# An antibody Fv against a DUF5615 domain-containing protein

The target is a DUF5615 domain-containing protein from Acidobacteriota.

Target sequence: MRFLLDENFPLGLIRALQSDGLAADHIITLGWRGASDKRIRERLQDAQIVFFTQDDDFLFGETVAAVVVLSRVRQSRTLKERIEIWRKAGRDLAQTSGVERLFELTDEGVLLPWQDAPSRS

Starting antibody, numbered sequentially along each chain: VH: EVQLVESGGGLVQPGGSLRLSCAASGFTLRNSGMHWVRQAPGKGLEWVAYIRALGGITSYADSVKGRFTISADTSKNTAYLQMNSLRAEDTAVYYCARQSVYSKIGNGITISLSMDYWGQGTLVTVSS VL: DIQMTQSPSSLSASVGDRVTITCRASQSIKRGLAWYQQKPGKAPKLLIYSADKLQSGVPSRFSGSRSGTDFTLTISSLQPEDFATYYCQQQGLRSSTFGQGTKVEIK

The two are predicted to dock like this:
Amino acid sequence: MRFLLDENFPLGLIRALQSDGLAADHIITLGWRGASDKRIRERLQDAQIVFFTQDDDFLFGETVAAVVVLSRVRQSRTLKERIEIWRKAGRDLAQTSGVERLFELTDEGVLLPWQDAPSRS
Amino acid sequence: EVQLVESGGGLVQPGGSLRLSCAASGFTLRNSGMHWVRQAPGKGLEWVAYIRALGGITSYADSVKGRFTISADTSKNTAYLQMNSLRAEDTAVYYCARQSVYSKIGNGITISLSMDYWGQGTLVTVSS
Amino acid sequence: DIQMTQSPSSLSASVGDRVTITCRASQSIKRGLAWYQQKPGKAPKLLIYSADKLQSGVPSRFSGSRSGTDFTLTISSLQPEDFATYYCQQQGLRSSTFGQGTKVEIK
């Protein structure tokens, strides 16, 4: 499991996740600042990736193998508060069995899994 | 099979109140989002409200904020729209619609955020 | 606030015609647009999601496309069952905006 942080996340979150023993990369530190959605999507074909993003519309209609976390943590929170919320989410995700593929992270720090479309079992 | 059945529509005077129900089957409402969409006679579709039952997250169109409340009872697999301070311009057929978030494709997912299943609608008439 | 401007408001066409309906977003919504068909007295039916993806069970004569903030629904060869009103919708996580609709009538 390796976290990938979209470019709008603070760089300090990398170190915070790493201090919890979690592997993490950031779009900016990979040199992908302003990279096309295509390059990011190619990386998201790795099922070992957990992608943190606030921009859900760039994923419309595309197939991704990574776990996606749609963060709704308010920018009005302090940097310290936001980092702690995301850091806890990272720890919680690292301890799951990994059956869910899409999560919404609320401003209160709750990971809400999304139900897929109904399918026959 | 996914089904949505609205009920609770009727005739009500201006300033009155009405509660609509949307009974869901074929999926678990707790794990889903639900929209209310209305259509005035001879007019187009207007989004009204949304609830994500897990987490109790709601949002409303500006035209109904403060007057309408969306809720869900997950034990009954049912969503509700409480409509207060009704006005003539609230006269419409009210639909509930399920939010489709993603489909599983092979080892991946495809995100959509569309309204894939709709109820039949229930008519609300606000008239004196 | 995103507004969706749909055109035309109505059109007349014959069976077999190629029909094109357009929808313009007031700002970028990337690919976040859906198309619905509604027949009189019935609920809307999803046709196209994410600008150009065909919903399961929808005939292949329906297609969608995007150019910037301009979106197009195309019916390649109109069938008798396609006479209906069509709506575009801005796809949002917790909200939505519909276009005003396009009524497709028999000529």

The structures and the changes in binding described here are computed by a model; none of them has been measured.

## Light-chain loops and the tip of heavy CDR-H3

The first variant carries two light-chain substitutions, Ser50Lys in CDR-L2 and Arg94Glu in CDR-L3. In the parent sequence, light Ser50 packs against target Phe60 and its side chain hydrogen-bonds to the backbone of Gly61. Light Arg94 forms a salt bridge with target Glu104, although target Arg72, of like charge, is also close. The predicted interaction between the target and the Ser50Lys/Arg94Glu variant suffers badly, and the parent sequence stays. The model finds no pose it can trust, so the new contacts cannot be read. A likely contributor is Glu94, which puts a negative charge where Arg94 had met the negative Glu104, but the pair is not separated.

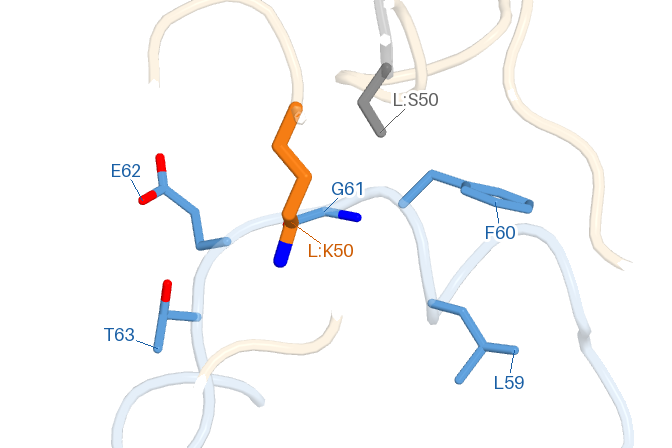
Light-chain Ser50Lys, with the old side chain in gray, the new one in orange and target residues Leu59, Phe60, Gly61, Glu62 and Thr63 in blue. These views use one predicted model apiece and draw its polar contacts as dashes; only those that persist from model to model count as bonds in the text.

The next variant combines heavy Gly108Ile and Ile111Pro, both in CDR-H3, with light Arg31Tyr in CDR-L1. Heavy Gly108 only grazes target Thr63, Val64, Ala65 and Arg101. Heavy Ile111 is more engaged, packing against target Leu59, Phe60 and Leu102, while light Arg31 lightly touches Phe60. For this triple variant, the predicted strength of binding shrinks greatly, and the parent sequence is kept. Again no reliable pose emerges. Proline is smaller and more rigid than isoleucine, so it may fill the greasy patch around Leu59 less well, though the other two substitutions could share the blame.

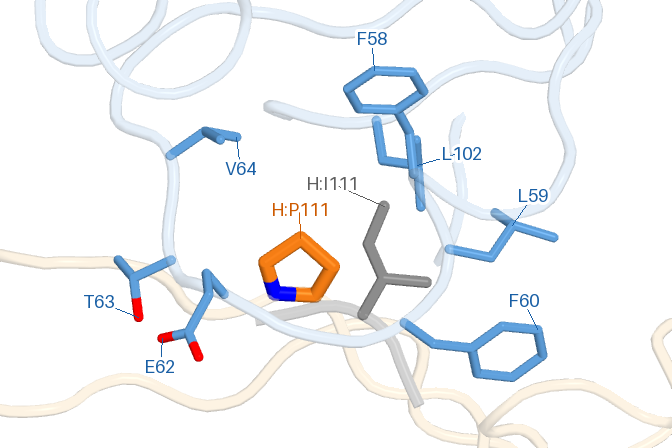
Heavy-chain Ile111Pro beside target residues Phe58, Leu59, Phe60, Glu62, Thr63, Val64 and Leu102.

## Heavy CDR-H2 and the base of CDR-H3

Here a single substitution is made, heavy Arg52Trp in CDR-H2. Arg52 does several jobs in the parent sequence: it forms a salt bridge with target Glu104, its side chain hydrogen-bonds to the backbone of Leu112 and Pro113, and it packs against Leu112 and Trp114. Mutant Arg52Trp; the predicted target binding is strongly diminished, and Arg52 remains. The model offers no dependable pose. Because this change stands alone, the loss belongs to it. The probable reason is charge: tryptophan is neutral and cannot replace the salt bridge to Glu104.

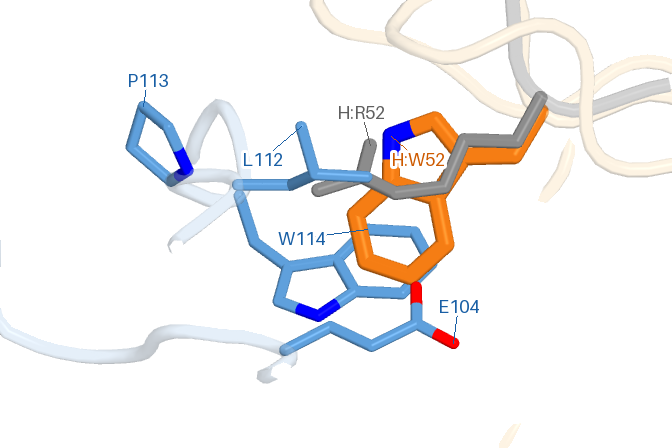
Heavy-chain Arg52Trp, laid onto the earlier design's pose, with target residues Glu104, Leu112, Pro113 and Trp114.

Three CDR-H3 substitutions come next, all in the heavy chain: Arg98Ala, Val101Trp and Ile109Thr. Arg98 packs against target Pro118, and Val101 against target Trp114. Ile109 shares a backbone-to-backbone hydrogen bond with target Val64 and packs against Val64 and Arg101. Our model suggests that Arg98Ala/Val101Trp/Ile109Thr severely hinders recognition of the target, so the parent sequence is unchanged. With no trustworthy pose, the three effects cannot be told apart. Threonine is more polar than isoleucine and may suit Val64 less well, which is one possible factor.

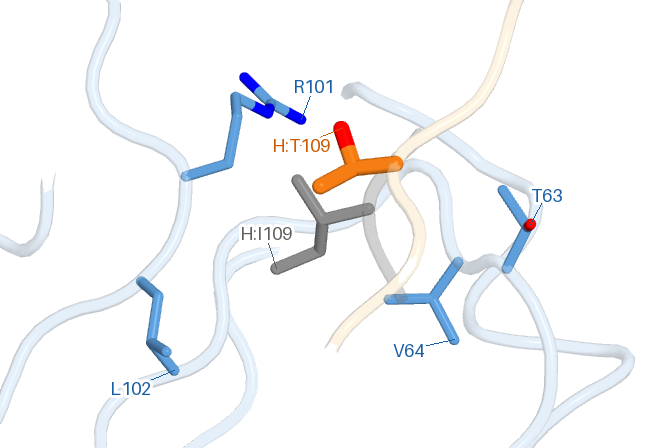
Heavy-chain Ile109Thr near target residues Thr63, Val64, Arg101 and Leu102.

## Heavy CDR-H1 and the surroundings of Trp114

This variant pairs heavy Phe27Arg in CDR-H1 with heavy Tyr50Trp in CDR-H2. Phe27 has no steady contact with the target, and Tyr50 just brushes Trp114. Phe27Arg/Tyr50Trp leaves the predicted hold of the binder on the target about as it was, and the parent sequence is retained. Arg27 now packs against target Pro118, while Trp50 still only brushes Trp114. Elsewhere, heavy Gln99 no longer packs against Trp114 and heavy Thr110 loses its hydrogen bond to Thr63. These small gains and losses may roughly cancel.

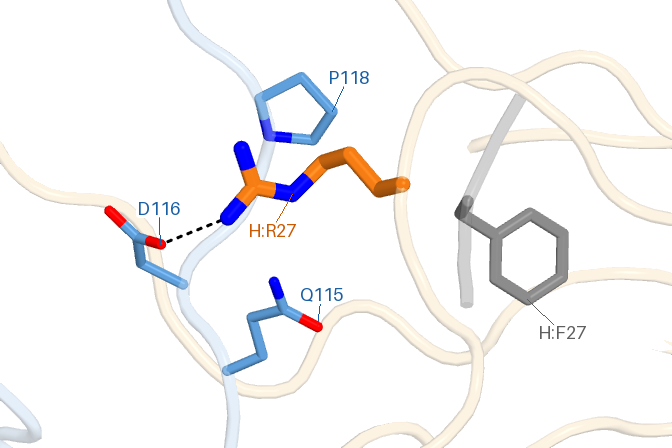
Heavy-chain Phe27Arg and target residues Gln115, Asp116 and Pro118.

Now heavy Thr110Leu in CDR-H3 is joined by light Leu93Ile in CDR-L3. Heavy Thr110 packs against target Gly61 and hydrogen-bonds to Thr63; light Leu93 packs against Trp114. The predicted interaction between the target and the Thr110Leu/Leu93Ile variant is essentially unaffected, and neither substitution is carried forward. Leu110 packs against Gly61 and Glu62 but loses the bond to Thr63, as expected of a side chain with no polar group. Ile93 keeps its packing on Trp114, and also packs against target Asp56 and hydrogen-bonds to it through its own backbone.

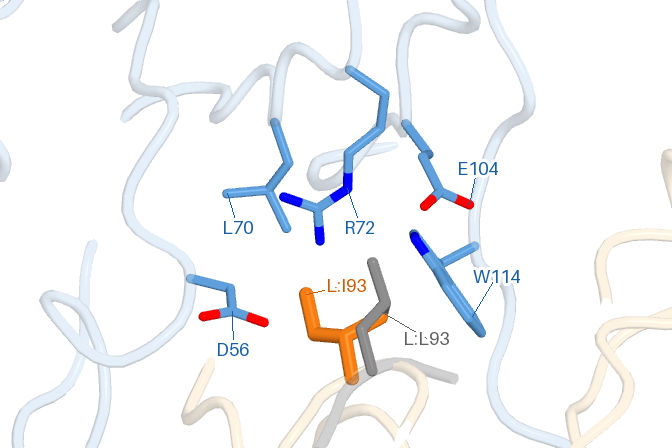
Light-chain Leu93Ile with target residues Asp56, Leu70, Arg72, Glu104 and Trp114.

Two arginines are introduced together: heavy Ile57Arg in CDR-H2 and light Lys30Arg in CDR-L1. Heavy Ile57 makes slight contact with target Glu104, Thr106 and Leu112. Light Lys30 forms a salt bridge with target Asp55 and packs against Asp57. For the Ile57Arg/Lys30Arg variant, the predicted strength of binding shrinks, and the parent sequence stays in place. There is no confident picture of the new contacts, and the old ones do not explain the result: Lys30Arg preserves the positive charge, and Arg57 would sit near an acid.

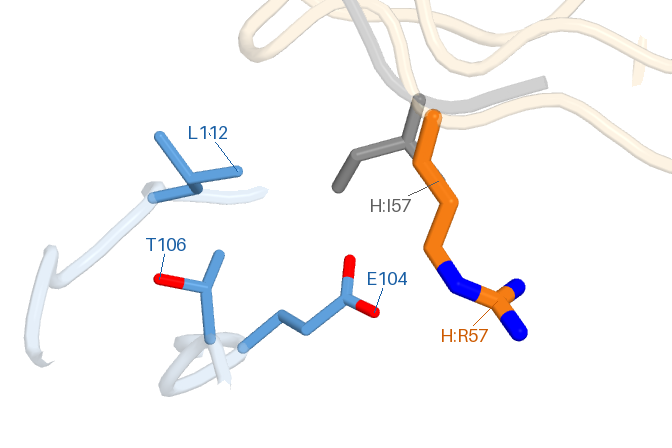
Heavy-chain Ile57Arg, laid onto the earlier design's pose, with target residues Glu104, Thr106 and Leu112.

## Heavy CDR-H3 between Gln45 and Asp116

Both substitutions in this variant lie in heavy CDR-H3: Lys104Leu and Gly108Lys. Lys104 lightly touches target Asp116, and Gly108 grazes Thr63, Val64, Ala65 and Arg101. Mutant Lys104Leu/Gly108Lys; the predicted target binding is enhanced, and this variant becomes the parent sequence. Lys108 hydrogen-bonds to target Gln45 and packs against Thr63, Val64 and Ala65. Leu104 makes only slight contact with Arg101 and Asp116, while light Arg31 gains a salt bridge with Glu62. The long, polar lysine probably helps by making contacts that glycine, with no side chain, cannot, though Leu104 arrives with it.

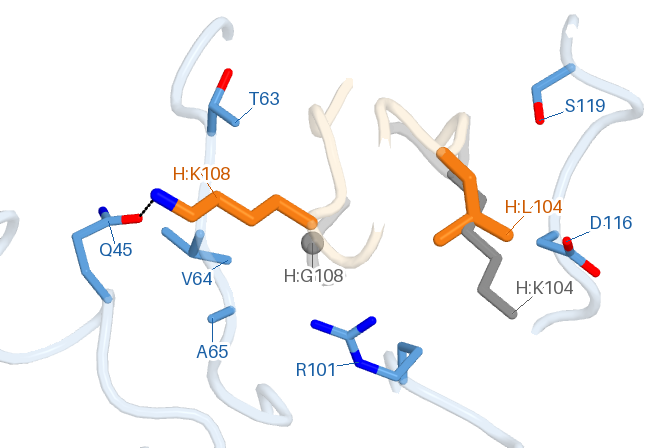
Heavy-chain Gly108Lys and Lys104Leu among target residues Gln45, Thr63, Val64, Ala65, Arg101, Asp116 and Ser119.

Four substitutions follow: heavy Tyr102Leu, Leu104Lys and Lys108Gln, plus light Arg94Tyr. In the new parent sequence, heavy Tyr102 packs against target Arg101, Leu102, Trp114, Gln115 and Asp116, and its side chain hydrogen-bonds to the backbone of Trp114 and Asp116. Heavy Leu104 and Lys108 make the contacts just described, and light Arg94 holds its salt bridge with Glu104. Our model suggests that this quadruple variant recognizes the target far less well, and the parent sequence is kept. Heavy Leu102 still packs against target Leu102, Trp114 and Asp116, but both hydrogen bonds are gone. Lys104 merely touches Ala117. Gln108 keeps its bond to Gln45 and its packing on Thr63 and Val64, and light Tyr94 packs against Arg72 and Glu104 and hydrogen-bonds to Glu104. Losing tyrosine's hydroxyl and aromatic ring at heavy 102 is a plausible cause, not an isolated one.

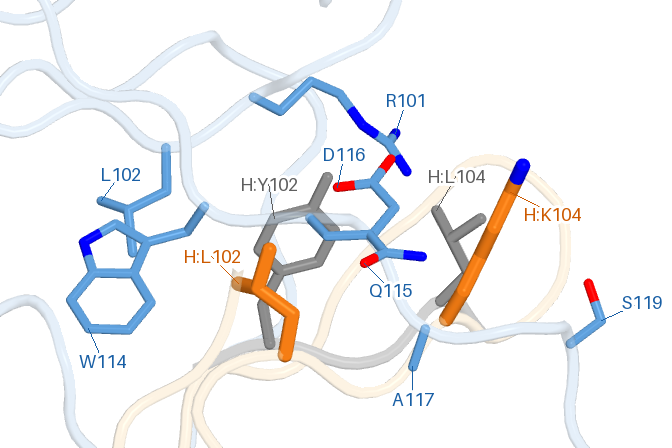
Heavy-chain Tyr102Leu and Leu104Lys with target residues Arg101, Leu102, Trp114, Gln115, Asp116, Ala117 and Ser119.

## The CDR-H2 turn and light position 94

Heavy Ser32Ile in CDR-H1 and heavy Gly55Leu in CDR-H2 are tried together. Ser32 lightly touches target Trp114, and Gly55 does the same to Leu112. Ser32Ile/Gly55Leu leaves the predicted hold of the binder on the target looser than that of the parent sequence, which therefore stands. Ile32 has no steady contact. Leu55 packs against Leu112, but heavy Arg52 loses both its packing there and its hydrogen bond to that residue's backbone, and heavy Leu54 no longer packs against Pro113. Small new contacts from heavy Val101 and light Arg31 and Leu93 do not appear to compensate. The bulk of Leu55 may displace its better-placed neighbors.

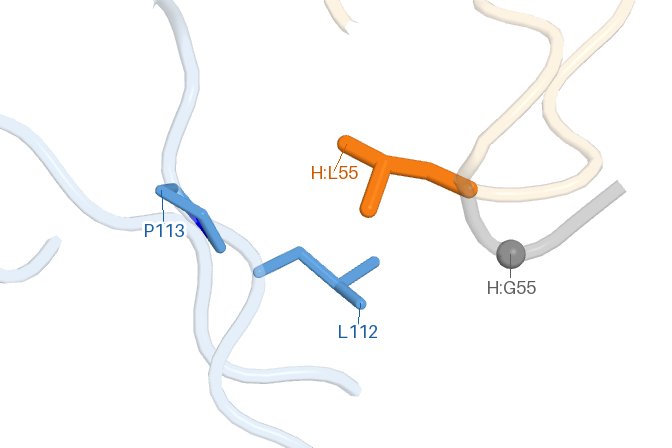
Heavy-chain Gly55Leu beside target residues Leu112 and Pro113.

Light Arg94Tyr, part of the earlier quadruple variant, is now tested alone. Arg94 still forms its salt bridge with target Glu104. The predicted interaction between the target and the Arg94Tyr variant benefits, and Tyr94 enters the parent sequence. Tyr94 hydrogen-bonds to Glu104. Three other light-chain contacts disappear: the salt bridges from Lys30 to Asp55 and from Arg31 to Glu62, and the hydrogen bond from Ser50 to the backbone of Gly61. Tyrosine may help by keeping a polar link to Glu104 without adding positive charge near target Arg72, although the contact changes alone do not make the gain obvious.

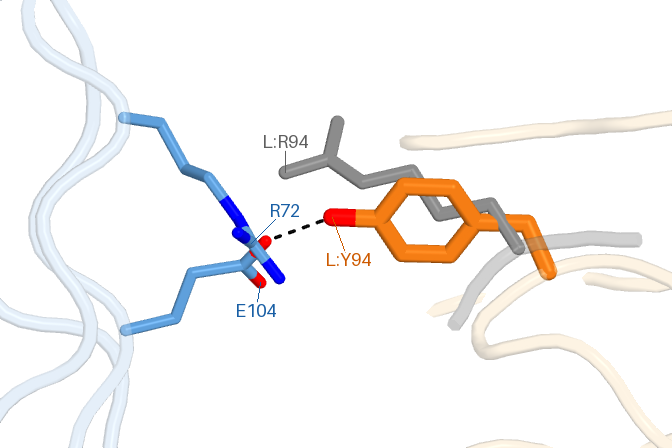
Light-chain Arg94Tyr with target residues Arg72 and Glu104.

## The CDR-H3 tip and light CDR-L2

Two neighbors in heavy CDR-H3 change together, Ile109Leu and Thr110Lys. Ile109 has its backbone-to-backbone hydrogen bond with target Val64 and packs against Val64 and Arg101; Thr110 hydrogen-bonds to Thr63. For the Ile109Leu/Thr110Lys variant, the predicted strength of binding shrinks, and the parent sequence is retained. Leu109 reproduces every contact of Ile109, while Lys110 packs against Thr63 without the hydrogen bond. Heavy Leu113 gains packing on Leu59, but heavy Val101 loses target Leu102, and heavy Ile111 loses backbone-to-backbone bonds with Gly61 and Glu62. These losses may matter, but the contacts do not settle which substitution is responsible.

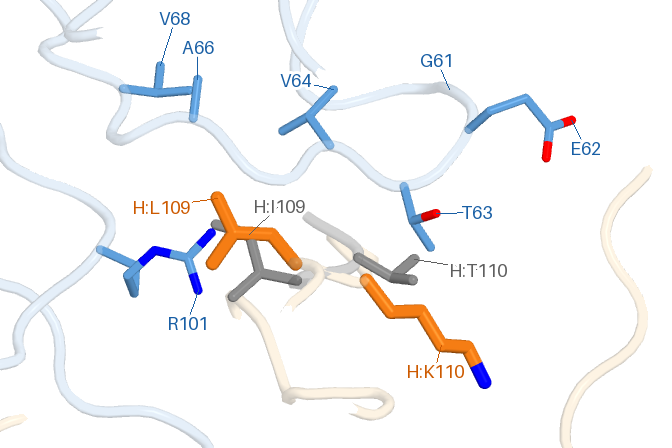
Heavy-chain Ile109Leu and Thr110Lys near target residues Gly61, Glu62, Thr63, Val64, Ala66, Val68 and Arg101.

The next variant spans both chains: heavy Leu54Met and Tyr102Pro, with light Ser50Asp and Leu93Glu. Heavy Leu54 packs against target Leu112 and Pro113. Heavy Tyr102 packs against Arg101, Leu102 and Gln115, and its side chain hydrogen-bonds to the backbone of Asp116. Light Ser50 only brushes Gly61, and light Leu93 packs against Trp114. Mutant Leu54Met/Tyr102Pro/Ser50Asp/Leu93Glu; the predicted target binding is greatly diminished, and the parent sequence remains. No believable pose is available. Proline lacks tyrosine's hydroxyl and aromatic ring, which probably contributes, but four simultaneous changes prevent a firm assignment.

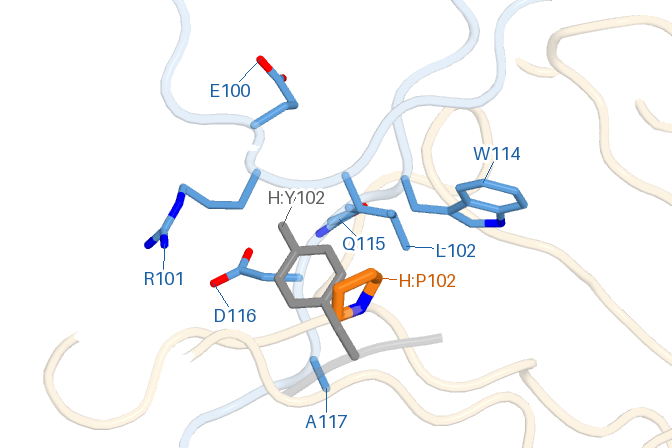
Heavy-chain Tyr102Pro, laid onto the earlier design's pose, with target residues Glu100, Arg101, Leu102, Trp114, Gln115, Asp116 and Ala117.

Heavy Ile109Leu and Thr110Lys return, now accompanied by heavy Ser100Ile and Ile111Phe. Ser100 has no steady contact, and Ile109 and Thr110 interact as before. Ile111 packs against target Leu59, Val68 and Leu102 and shares backbone-to-backbone hydrogen bonds with Gly61 and Glu62. Our model suggests that this four-part variant enhances recognition of the target, and it becomes the parent sequence. Ile100 packs against Ala117, Leu109 matches Ile109, and Lys110 just touches Thr63. Phe111 packs against Phe58, Leu59 and Val64, though the backbone bonds of Ile111 are lost here too. Heavy Gln99 and Leu104 gain packing on Trp114 and Asp116, and light Lys53 gains a salt bridge with Glu62. The larger, aromatic Phe111 may suit this hydrophobic patch; its share and that of Ile100 remain unseparated.

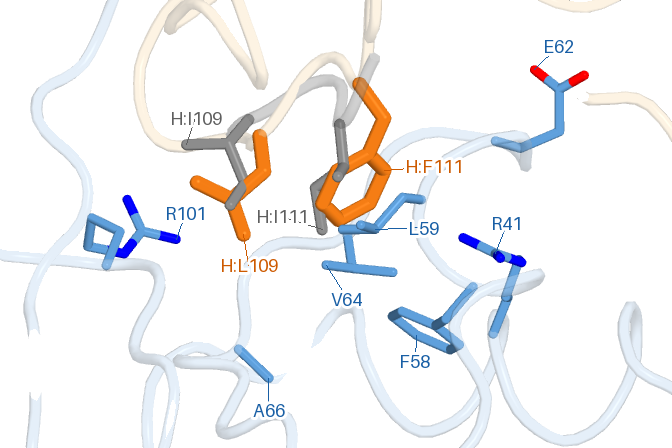
Heavy-chain Ile111Phe and Ile109Leu with target residues Arg41, Phe58, Leu59, Glu62, Val64, Ala66 and Arg101.

This variant joins heavy Tyr50Phe in CDR-H2 to light Ser50Arg and Ser56Arg in CDR-L2. Heavy Tyr50 grazes target Trp114, light Ser50 packs against Phe60, and light Ser56 has no steady contact. The three substitutions leave the predicted hold of the binder on the target tighter than that of the parent sequence, and they are carried forward. Heavy Phe50 still only grazes Trp114. Light Arg50 keeps Phe60, hydrogen-bonds through its side chain to the backbone of Gly61 and forms a salt bridge with Glu62. Light Arg56 packs against Arg120, while heavy Gln99 loses Trp114. The positive charge of Arg50 opposite Glu62 is the likeliest benefit, though it is not tested alone.

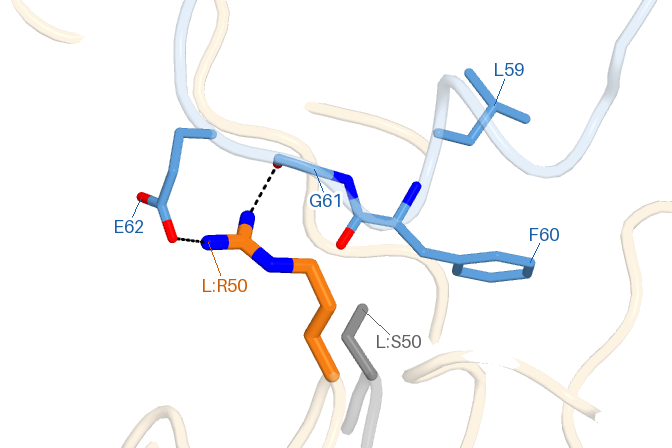
Light-chain Ser50Arg with target residues Leu59, Phe60, Gly61 and Glu62.

## The whole interface

That last variant is the overall best, with predicted binding far better than that of the starting antibody.

Final antibody: VH: EVQLVESGGGLVQPGGSLRLSCAASGFTLRNSGMHWVRQAPGKGLEWVAFIRALGGITSYADSVKGRFTISADTSKNTAYLQMNSLRAEDTAVYYCARQIVYSLIGNKLKFSLSMDYWGQGTLVTVSS VL: DIQMTQSPSSLSASVGDRVTITCRASQSIKRGLAWYQQKPGKAPKLLIYRADKLQRGVPSRFSGSRSGTDFTLTISSLQPEDFATYYCQQQGLYSSTFGQGTKVEIK

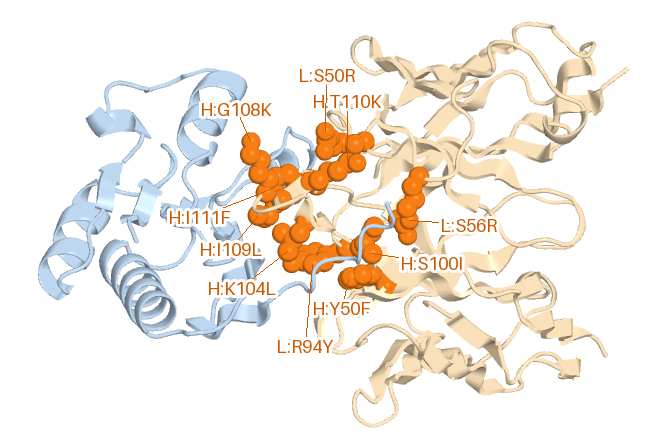
The whole final complex, with the target in pale blue, the binder in pale orange and the side chains that differ from the start as orange spheres.

## What this target wants from a binder

The predictions favor a heavy chain that carries most of the interface. Position 52 wants arginine, which pairs with target Glu104 and reaches the backbone of Leu112 and Pro113; the lone swap to tryptophan is the clearest warning. Position 102 appears to want tyrosine, for both its ring and its hydroxyl, since leucine and proline each appear only in much weaker variants. Leucine at 54 packs well on Leu112 and Pro113, and a small residue at 55 seems safer beside it.

At the CDR-H3 tip, a long polar side chain at 108 can reach Gln45, and lysine is the favored example. Position 109 suits an aliphatic residue, and 111 a large hydrophobic one facing Phe58, Leu59 and Val64; proline there is best avoided. Leucine at 109 and lysine at 110 appear in both a weaker and a stronger variant, so their value seems to depend on their neighbors.

On the light chain, tyrosine at 94 is favored on its own evidence, whereas glutamate facing Glu104 looks risky. Arginine at 50 suits Glu62 and Gly61. Lysine at 50 appears only alongside that glutamate, so it is not ruled out, while aspartate would bring a negative charge toward Glu62. Position 93 seems to want a hydrophobic residue against Trp114, with glutamate a doubtful choice. These last cautions come from combined substitutions and remain tentative.